Our target today is a DNA ligase from bacteria, an enzyme that seals breaks in the DNA backbone; the chain we work with may be just one domain of it.

Target sequence: MFTGLPPIVINAEEIDSPFAGKTVVLTGSLSQMSRDDAKARLVELGAKVAGSVSKKTDLVIAGEAAGSKLAKAQELGIEVIDEAEMLRLLGS

The binder is an antibody Fv, made of two chains, VH and VL. Residues are numbered sequentially along each chain as shown, not by an antibody scheme.

Starting design: VH: QVQLVQSGAELKKPGSSVKVSCKASGYTFTKHDMNWVKQAPGQGLEWIGRIDPEKGKTHYNQDFKDKATLTVDKSTNTAYMELSSLRSEDTAVYYCARELGRSLKDWGQGTLVTVSS VL: DIQMTQSPSTLSASVGDRVTITCKASENINSFLSWYQQKPGKAPKLLIYGASKLQTGVPSRFSGSGSGTDFTLTISSLQPDDFATYYCGQNRNDTLTFGQGTKVEVK

The two are predicted to dock like this:
């Protein structure tokens, strides 16, 4: 019995997820997973994870003790969610 | 409170040009793209283009690339749209709109440009 | 360019009706869709952003749904203030495009 499916090349922006096509910035400390693990999971769900906040940023995920990136997101009017909301969206 | 105040109505002859202004207040002007939208009489909304006020970078709807020129004056927090070689089909209300989170959140009151012989 | 097709173009309804307006994109736009309301002689007003998120100050009878190519604006119980023209607008890439509009008028 074979289960050999051909590899599927999926454009990250075409994934059906709440993160698909979004430029996301992580800031602050996460308590439930490492930032590297969160980044990897977000990328799997179609996000582009950036290191800095700009007006092109779609979403900021702010953990504890978030610093200047959170302040810049608020100044630019960028959507901000916390780790709990990120985890909820990752499980959907 | 965000406000976008546009210049007054214009009556122009074919072949001339017009420059519509949009003065912004209540936010940091350089941090948000400014968009321009056309609405011909009895018609829907048509996006003209956007400008990054900090860098001056523009993106245009291909249909307006040879018609509209977008500029800003950072010292007065004012965006401008110039329409060239005016024709009767350029008769419309023109709006400026501030972009926030990929949406046009704040809109000017509109400027009627009428082009007639 | 990404074309946005709204339906219906005109809709007659009574106060209290459930109103549904659809918007279809010619290609995937993820959740980068907004809904706007416009009354005669006035600028458009943002209602819904990110396909489903309610703009501040917008009544909860308005809701948005969909992702990818198929999107819906719903007014759960139409009020007198809701007779207007509605536009969807996509902003996935460098260009922004609107649907042609849906006029909601009194029956």
């Amino acid at each position: 019995m074979f289960t050999g499916l051909p590899p599927i090349v999926i454009n990250a922006e075409e994934i059906d997820s709440p993160f698909a096509g979004k430029t996301v910035v992580l800031t602050g400390s996460l308590s439930q997973m490492s930032r590297d693990d969160a980044k990897a999971r977000l990328v799997e769900l179609g996000a582009k994870v950036a290191g800095s906040v700009s007006k092109k940023t779609d979403l900021v995920i702010a953990g504890e003790a978030a610093g200047s990136k959170l302040a810049k997101a608020q100044e630019l009017g960028i959507e901000v969610i916390d780790e709990a909301e990120m985890l909820r969206l990752l499980g959907s | 409170q965000v406000q976008l105040v546009q210049s007054g109505a214009e009556l122009k002859k074919p072949g001339s040009s017009v420059k519509v202004s949009c003065k912004a207040s209540g936010y940091t002007f350089t941090k948000h793209d400014m968009n321009w939208v056309k609405q011909a009489p009895g018609q829907g909304l048509e996006w003209i283009g956007r400008i990054d006020p900090e860098k001056g970078k523009t993106h245009y709807n291909q249909d307006f690339k040879d018609k509209a020129t977008l500029t800003v004056d950072k010292s007065t927090n004012t965006a401008y749209m110039e329409l060239s070689s005016l024709r009767s089909e350029d008769t419309a209300v023109y709006y400026c709109a501030r972009e926030l989170g990929r949406s046009l959140k704040d809109w000017g009151q509109g400027t009627l440009v009428t082009v007639s012989s | 360019d990404i074309q946005m097709t709204q339906s219906p173009s005109t809709l007659s309804a009574s106060v209290g009706d459930r109103v549904t307006i659809t918007c279809k994109a010619s290609e995937n736009i993820n959740s980068f869709l907004s809904w706007y309301q416009q009354k005669p002689g006035k600028a458009p007003k943002l209602l819904i952003y990110g396909a489903s998120k309610l703009q501040t100050g917008v009544p909860s009878r308005f809701s948005g749904s969909g992702s990818g190519t198929d999107f819906t604006l719903t007014i759960s119980s139409l009020q007198p203030d809701d007779f207007a023209t509605y536009y969807c607008g996509q902003n996935r890439n460098d260009t922004l495009t609107f649907g042609q509009g849906t006029k909601v008028e009194v029956k």

Now the site. The antibody sits on a patch built from helix residues E13, K72, E75 and L76, and loop residues D16, A20, G21, K22, K55, K56, D58, G77, I78 and E79. Notice the mixture: positive lysines, negative acids, and a small greasy area around L76 and I78.

How does the starting design meet it? In VH, K31 and H32 lie against target L76, D33 forms salt bridges with K55 and K56, D52 pairs with K55, L100 rests on G77, and R102 pairs with D58. In VL, N28 and N30 hydrogen-bond to the backbone of E13, F32 covers G21 and K22, K53 pairs with E79 while sitting near the like-charged K22, and R92 pairs with E13 and E14.

One caution before we begin: the structures are computer predictions, every verdict on binding is deduced from them, and nothing here has been measured in a laboratory. The starting design is our first reference, and a mutation is carried forward only if it is predicted to beat the reference of its round.

Real talk: is VH R102N, made together with VL N28T, bad news for binding?

Prediction: yes, binding suffers, and the reference stays. Before the change, R102 pairs with target D58, while N28 hydrogen-bonds to E14 and to the backbone of E13. Afterwards, neither new residue has a placement the model trusts. Asparagine carries no charge, so losing the attraction to D58 may contribute, but the two mutations arrive together and the blame can't be divided.

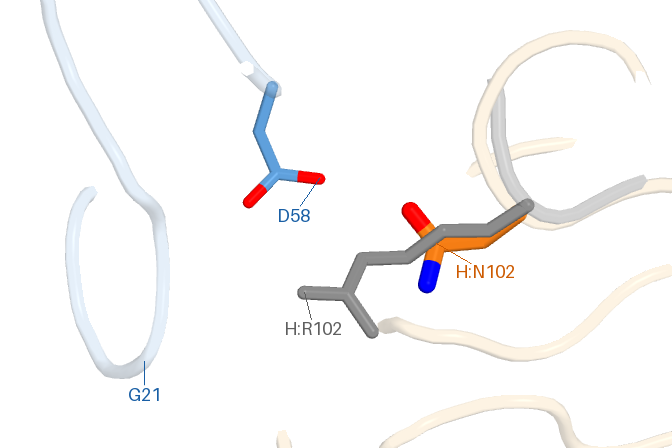
Close-up of VH R102N near target residues G21 and D58, with the old side chain in gray, the new one in orange and the target in blue. The close-ups each come from a single predicted structure, whose polar contacts are dashed; only those that persist from model to model count as bonds in the text.

Next, tell me what VL F32S does to affinity for the target.

Prediction: lowers it. We keep the reference. F32 is an aromatic residue lying over target G21 and K22, and serine in its place gets no reliable position. Serine is small and polar, so the likely reason is that it can't cover the surface the ring covered.

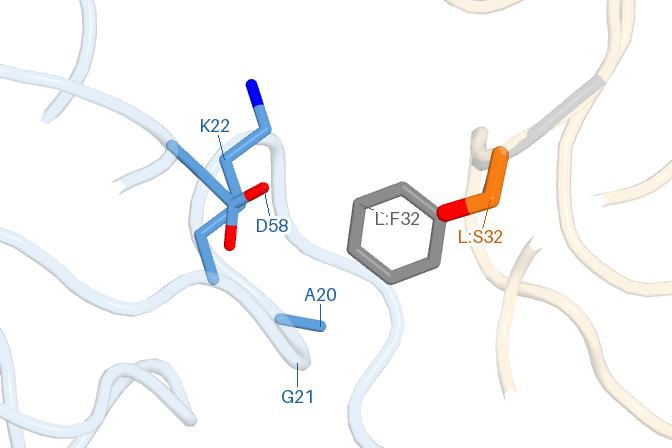
Close-up of VL F32S with target residues A20, G21, K22 and D58.

Estimate whether VH K31L plus VH R102G improves, impairs, or maintains binding.

Prediction: likely impairs, so neither mutation is kept. K31 starts out against target L76, and R102 starts out paired with D58; the model can't confidently place either replacement. Glycine has no side chain with which to reach D58, which may be part of the trouble. Whether leucine at 31 helps or hurts is something this pair can't tell us.

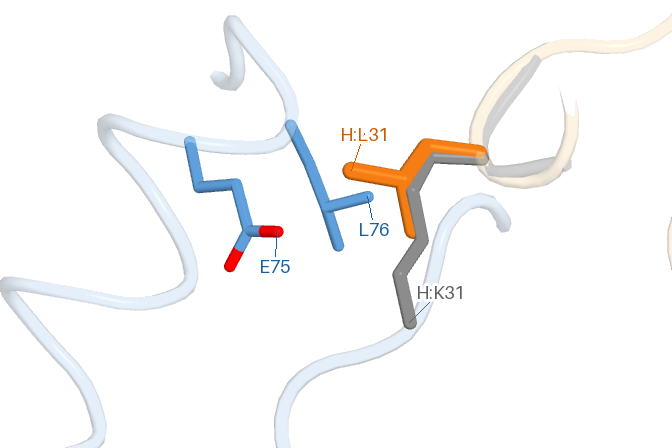
Close-up of VH K31L with target residues E75 and L76.

Suppose someone swapped in VH H32F. Would that be an upgrade for binding?

Prediction: yes, a large upgrade, and H32F joins the reference. Position 32 touches target L76 both before and after. Phenylalanine is more hydrophobic than histidine, so it probably suits a leucine neighbor better. A salt bridge also appears elsewhere, between VL D94 and target K56, though we can't say how much it adds.

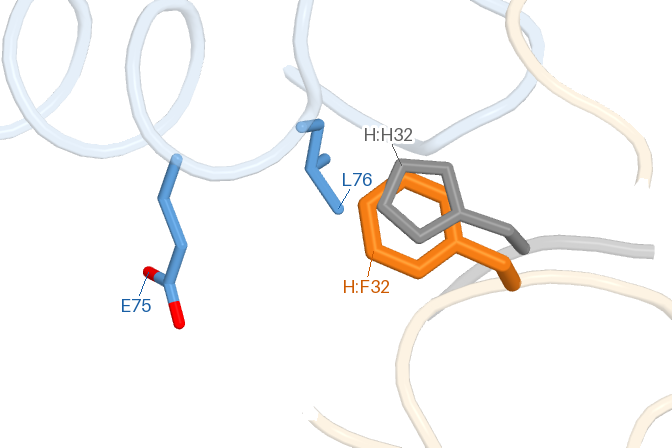
Close-up of VH H32F with target residues E75 and L76.

Back to the light chain, with H32F now in place. Real talk: is VL F32P bad news for binding?

Prediction: yes, binding suffers badly. The reference is unchanged. Phenylalanine covers target G21 and K22; proline ends up with no dependable pose. Proline is smaller, rigid and not aromatic, so it is a poor stand-in for a broad ring, and that is the probable cause.

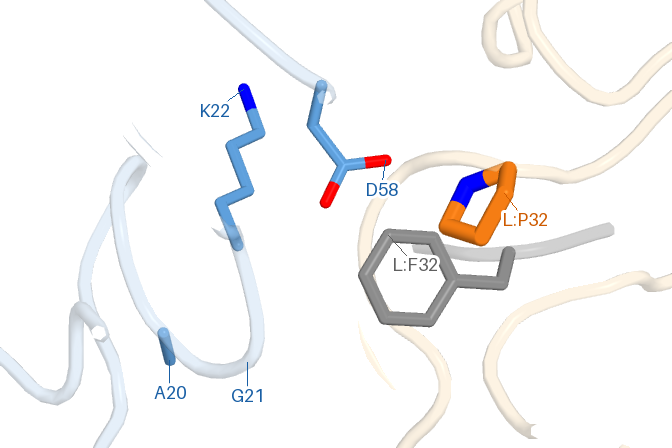
Close-up of VL F32P with target residues A20, G21, K22 and D58.

Here is a single change at a position we have met only in company. Tell me what VH R102G does to affinity for the target.

Prediction: lowers it, by a wide margin, and the arginine stays. R102 holds a salt bridge with target D58, and the model finds no trustworthy arrangement once glycine replaces it. This round isolates the position: glycine offers neither charge nor reach, so the lost pairing with D58 is the natural suspect.

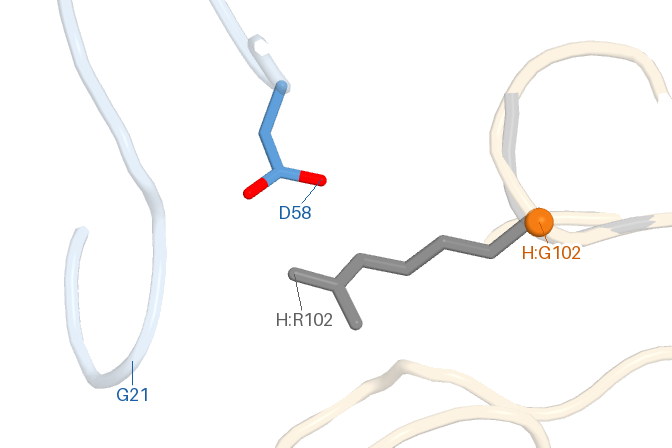
Close-up of VH R102G with target residues G21 and D58.

Now a gentle-looking one, acid for acid. Estimate whether VH D52E improves, impairs, or maintains binding.

Prediction: likely impairs, and severely; D52 remains in the reference. Aspartate pairs with target K55. Glutamate has the same negative charge, yet its contacts can't be placed with confidence. Since the charge is kept, the likelier problem is size: glutamate is one carbon longer, and the space here may not forgive that.

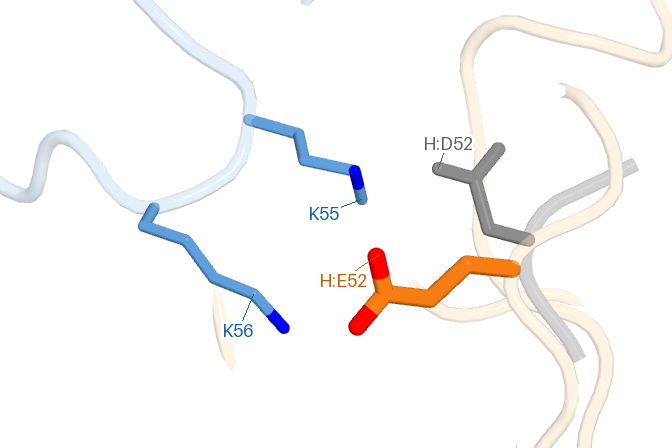
Close-up of VH D52E with target residues K55 and K56.

Suppose someone swapped in VL F32L. Would that be an upgrade for binding?

Prediction: no, a steep downgrade, and phenylalanine keeps its place. The old ring lies over target G21 and K22, whereas leucine gets no settled pose. Leucine is greasy too, so hydrophobicity alone doesn't seem to be enough. The flat, aromatic shape of phenylalanine is probably what counts beside a glycine and a lysine.

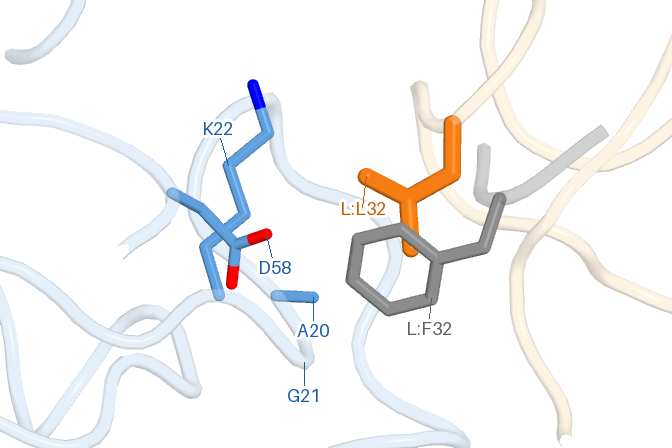
Close-up of VL F32L with target residues A20, G21, K22 and D58.

Another acid for acid, this time at a neighboring contact. Real talk: is VH D33E bad news for binding?

Prediction: yes, binding drops sharply. The reference holds. In it, D33 both touches target K55 and forms a salt bridge with it; the model has no firm position for glutamate. Again the charge survives and the length changes, so a tight fit around the shorter acid is a reasonable inference.

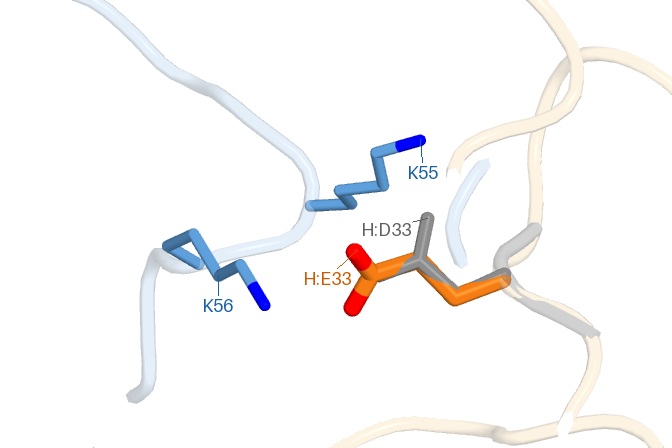
Close-up of VH D33E with target residues K55 and K56.

Leucine at VH 31 returns, now by itself. Tell me what VH K31L does to affinity for the target.

Prediction: raises it, and K31L joins H32F in the reference. Lysine lies against target E75 and L76 and pairs with E75. Leucine keeps the packing on both but gives up the salt bridge. The contact list alone would not forecast a gain. Perhaps a greasy side chain beside L76 is worth more than the charge pair it replaces.

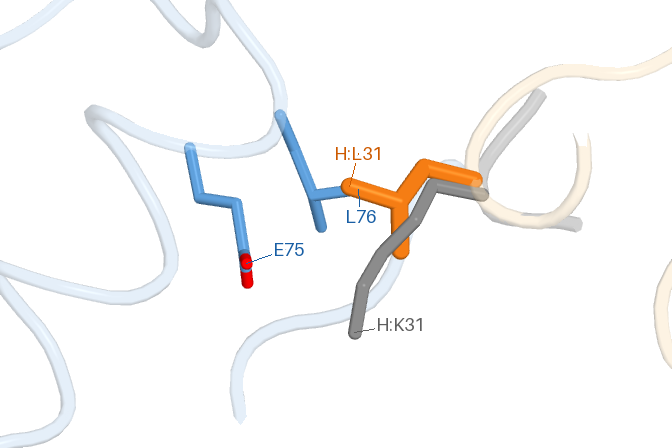
Close-up of VH K31L with target residues E75 and L76.

One step along the same loop, estimate whether VH T30I improves, impairs, or maintains binding.

Prediction: likely maintains, so the reference carries on without it. Threonine only grazes target K55, and isoleucine does no more. With so little contact on either side of the change, extra greasy bulk probably has nothing to work on.

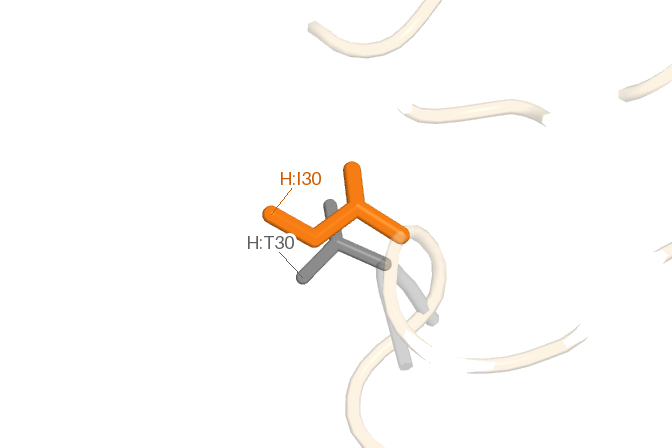
Close-up of VH T30I, where no target residue is close enough to be drawn.

Suppose someone swapped in VL F32L and VL R92G together. Would that be an upgrade for binding?

Prediction: no, a severe downgrade; both original residues stay. F32 covers target G21 and K22, and R92 pairs with E13. Neither replacement can be placed with any certainty. We have already seen F32L fail alone in the predictions, so this result needs no help from R92G. Glycine does remove the positive charge facing E13, but its own cost stays unknown.

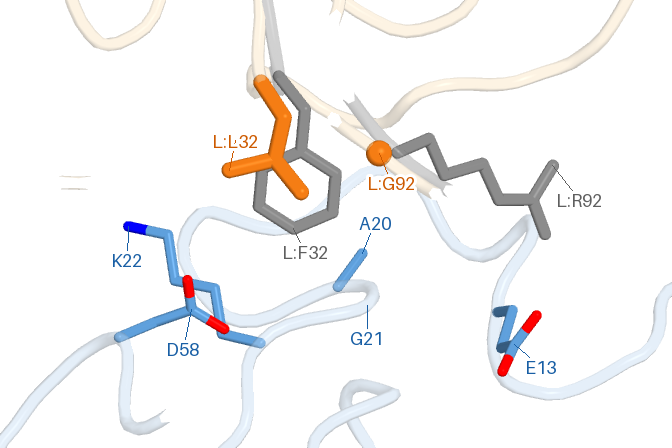
Close-up of VL F32L and R92G with target residues E13, A20, G21, K22 and D58.

Back to VH 52, with a neutral side chain. Real talk: is VH D52Q bad news for binding?

Prediction: yes, binding falls steeply, and aspartate stays. D52 pairs with target K55; glutamine has no reliable pose there. Glutamine is uncharged and also longer than aspartate. Set beside D52E, this suggests that position 52 wants a side chain that is both negative and short.

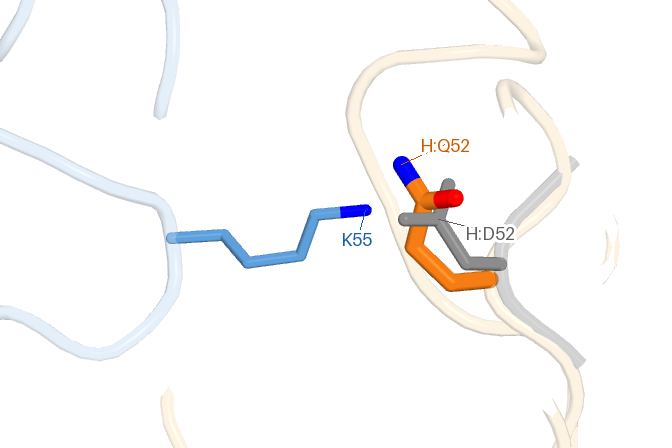
Close-up of VH D52Q with target residue K55.

Tell me what VH D52W, combined with VL F32I, does to affinity for the target.

Prediction: lowers it, again by a lot. The reference is untouched. The mutations remove the aspartate that pairs with target K55 and the ring that covers G21 and K22, and neither newcomer is confidently placed. Tryptophan is bulky and uncharged, isoleucine is not aromatic, and either could do the damage; the pair doesn't say which.

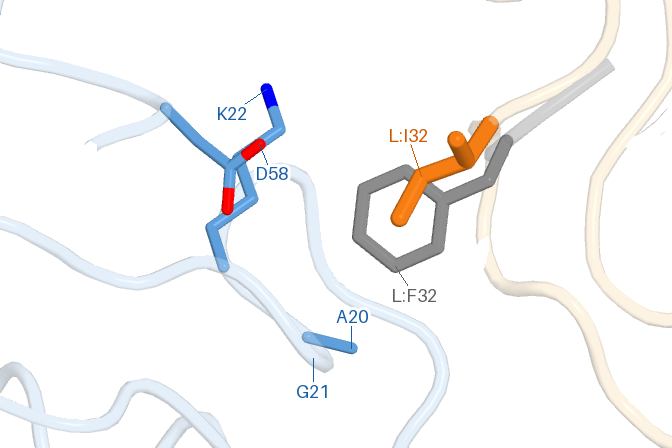
Close-up of VL F32I with target residues A20, G21, K22 and D58.

On to the third heavy-chain loop. Estimate whether VH L100Q with VH G101T improves, impairs, or maintains binding.

Prediction: likely improves, and both mutations enter the reference. L100 rests on target G77, while Q100 only brushes L76 and G77. G101 has no steady contact, but T101 packs on I78. Elsewhere, VL F32 gains contact with D58, VH D33 loses its salt bridge with K56, and VH R50 no longer sits near the like-charged K56. Threonine's added bulk against I78 may help, but the two mutations can't be credited separately.

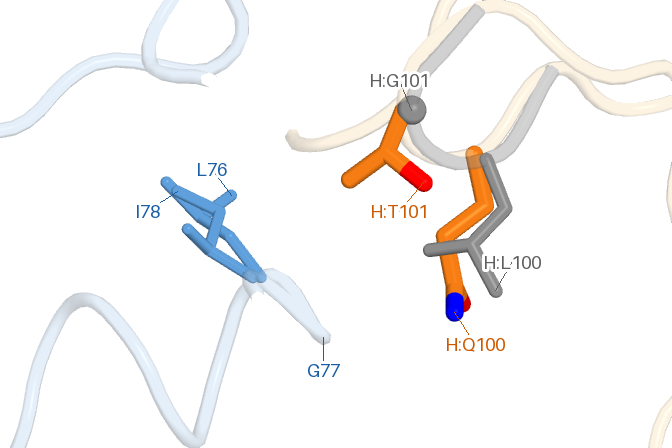
Close-up of VH L100Q and G101T with target residues L76, G77 and I78.

Suppose someone swapped in VL S31T. Would that be an upgrade for binding?

Prediction: no, more of a wash, and the reference keeps its serine. Both serine and threonine make only glancing contact with target K22. The two are chemically similar, small and polar, so a flat result is unsurprising.

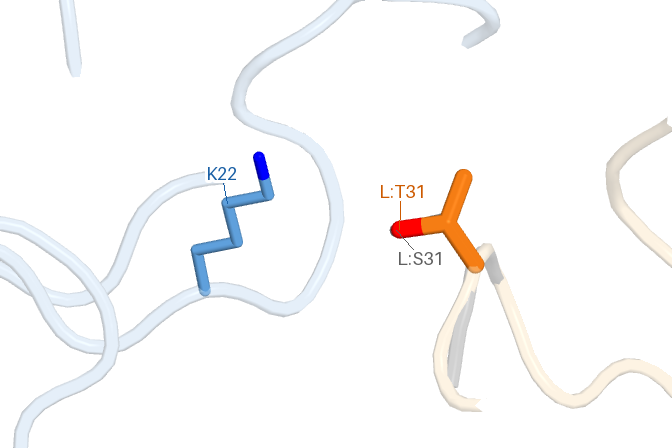
Close-up of VL S31T with target residue K22.

Real talk: is VH L31F, paired with VH F32N, bad news for binding?

Prediction: yes, binding suffers heavily, and L31 and F32 both stay. F31 still packs on target E75 and L76, but N32 merely skims K55 and L76, where F32 packed on L76. Some polar contacts appear: T30's backbone bonds to K55, D33 pairs with K56, and Q100 bonds to the backbone of L76. Meanwhile T101 loses I78 and VL F32 loses D58. Polar asparagine is probably a poor match for L76, though the pair leaves L31F's own effect open.

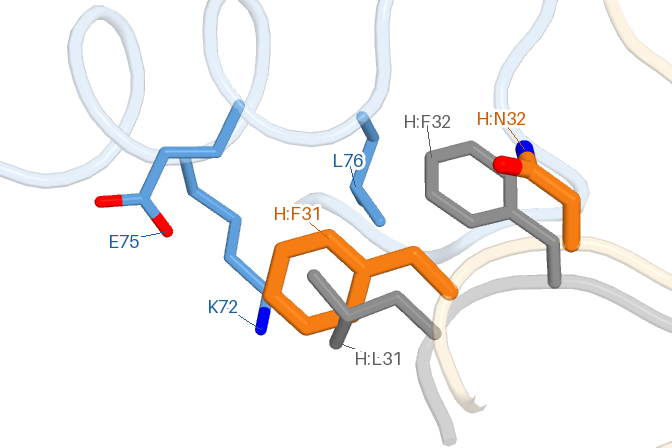
Close-up of VH L31F and F32N with target residues K72, E75 and L76.

So where do we finish? The best design overall carries K31L, H32F, L100Q and G101T, all in VH, with VL unchanged from the start. It is predicted to bind far better than the starting design, and its modelled interface is held with moderate confidence.

Final design: VH: QVQLVQSGAELKKPGSSVKVSCKASGYTFTLFDMNWVKQAPGQGLEWIGRIDPEKGKTHYNQDFKDKATLTVDKSTNTAYMELSSLRSEDTAVYYCAREQTRSLKDWGQGTLVTVSS VL: DIQMTQSPSTLSASVGDRVTITCKASENINSFLSWYQQKPGKAPKLLIYGASKLQTGVPSRFSGSGSGTDFTLTISSLQPDDFATYYCGQNRNDTLTFGQGTKVEVK

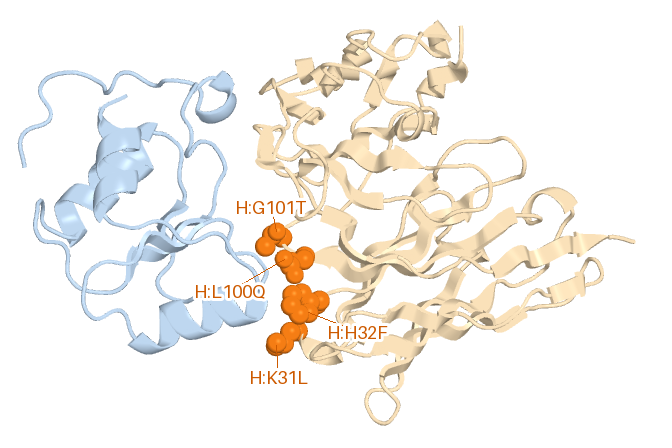
The whole final complex, with the target in pale blue, the binder in pale orange, and the side chains that differ from the start as orange spheres.

What, then, does this target want from a binder? The predictions favor a greasy edge on VH facing L76. Phenylalanine at 32 and leucine at 31 each gain when tested alone, while asparagine at 32 appears only in a failing pair, so avoiding polar residues there is sensible but not proven.

Beside that edge, K55 wants short negative side chains. Keep aspartate at VH 33 and 52: glutamate fails at both, and glutamine fails at 52, so neither the charge nor the length looks negotiable. Opposite D58, keep the positive arginine at VH 102, since glycine there is costly by itself.

On VL, position 32 wants phenylalanine over G21 and K22. Serine, proline and leucine each fail alone, so avoid small, rigid or merely greasy substitutes. K53, which pairs with E79 in the final model, is never varied, so keeping it is simply prudent. R92 and N28 change only alongside other mutations, and their own worth remains open.

Threonine at VH 101, reaching I78, looks useful, but only in combination with glutamine at 100. And at the rim, VH 30 and VL 31 scarcely touch the target, so the changes tried there buy nothing. The predictions reward matching charge and shape where contact is already close.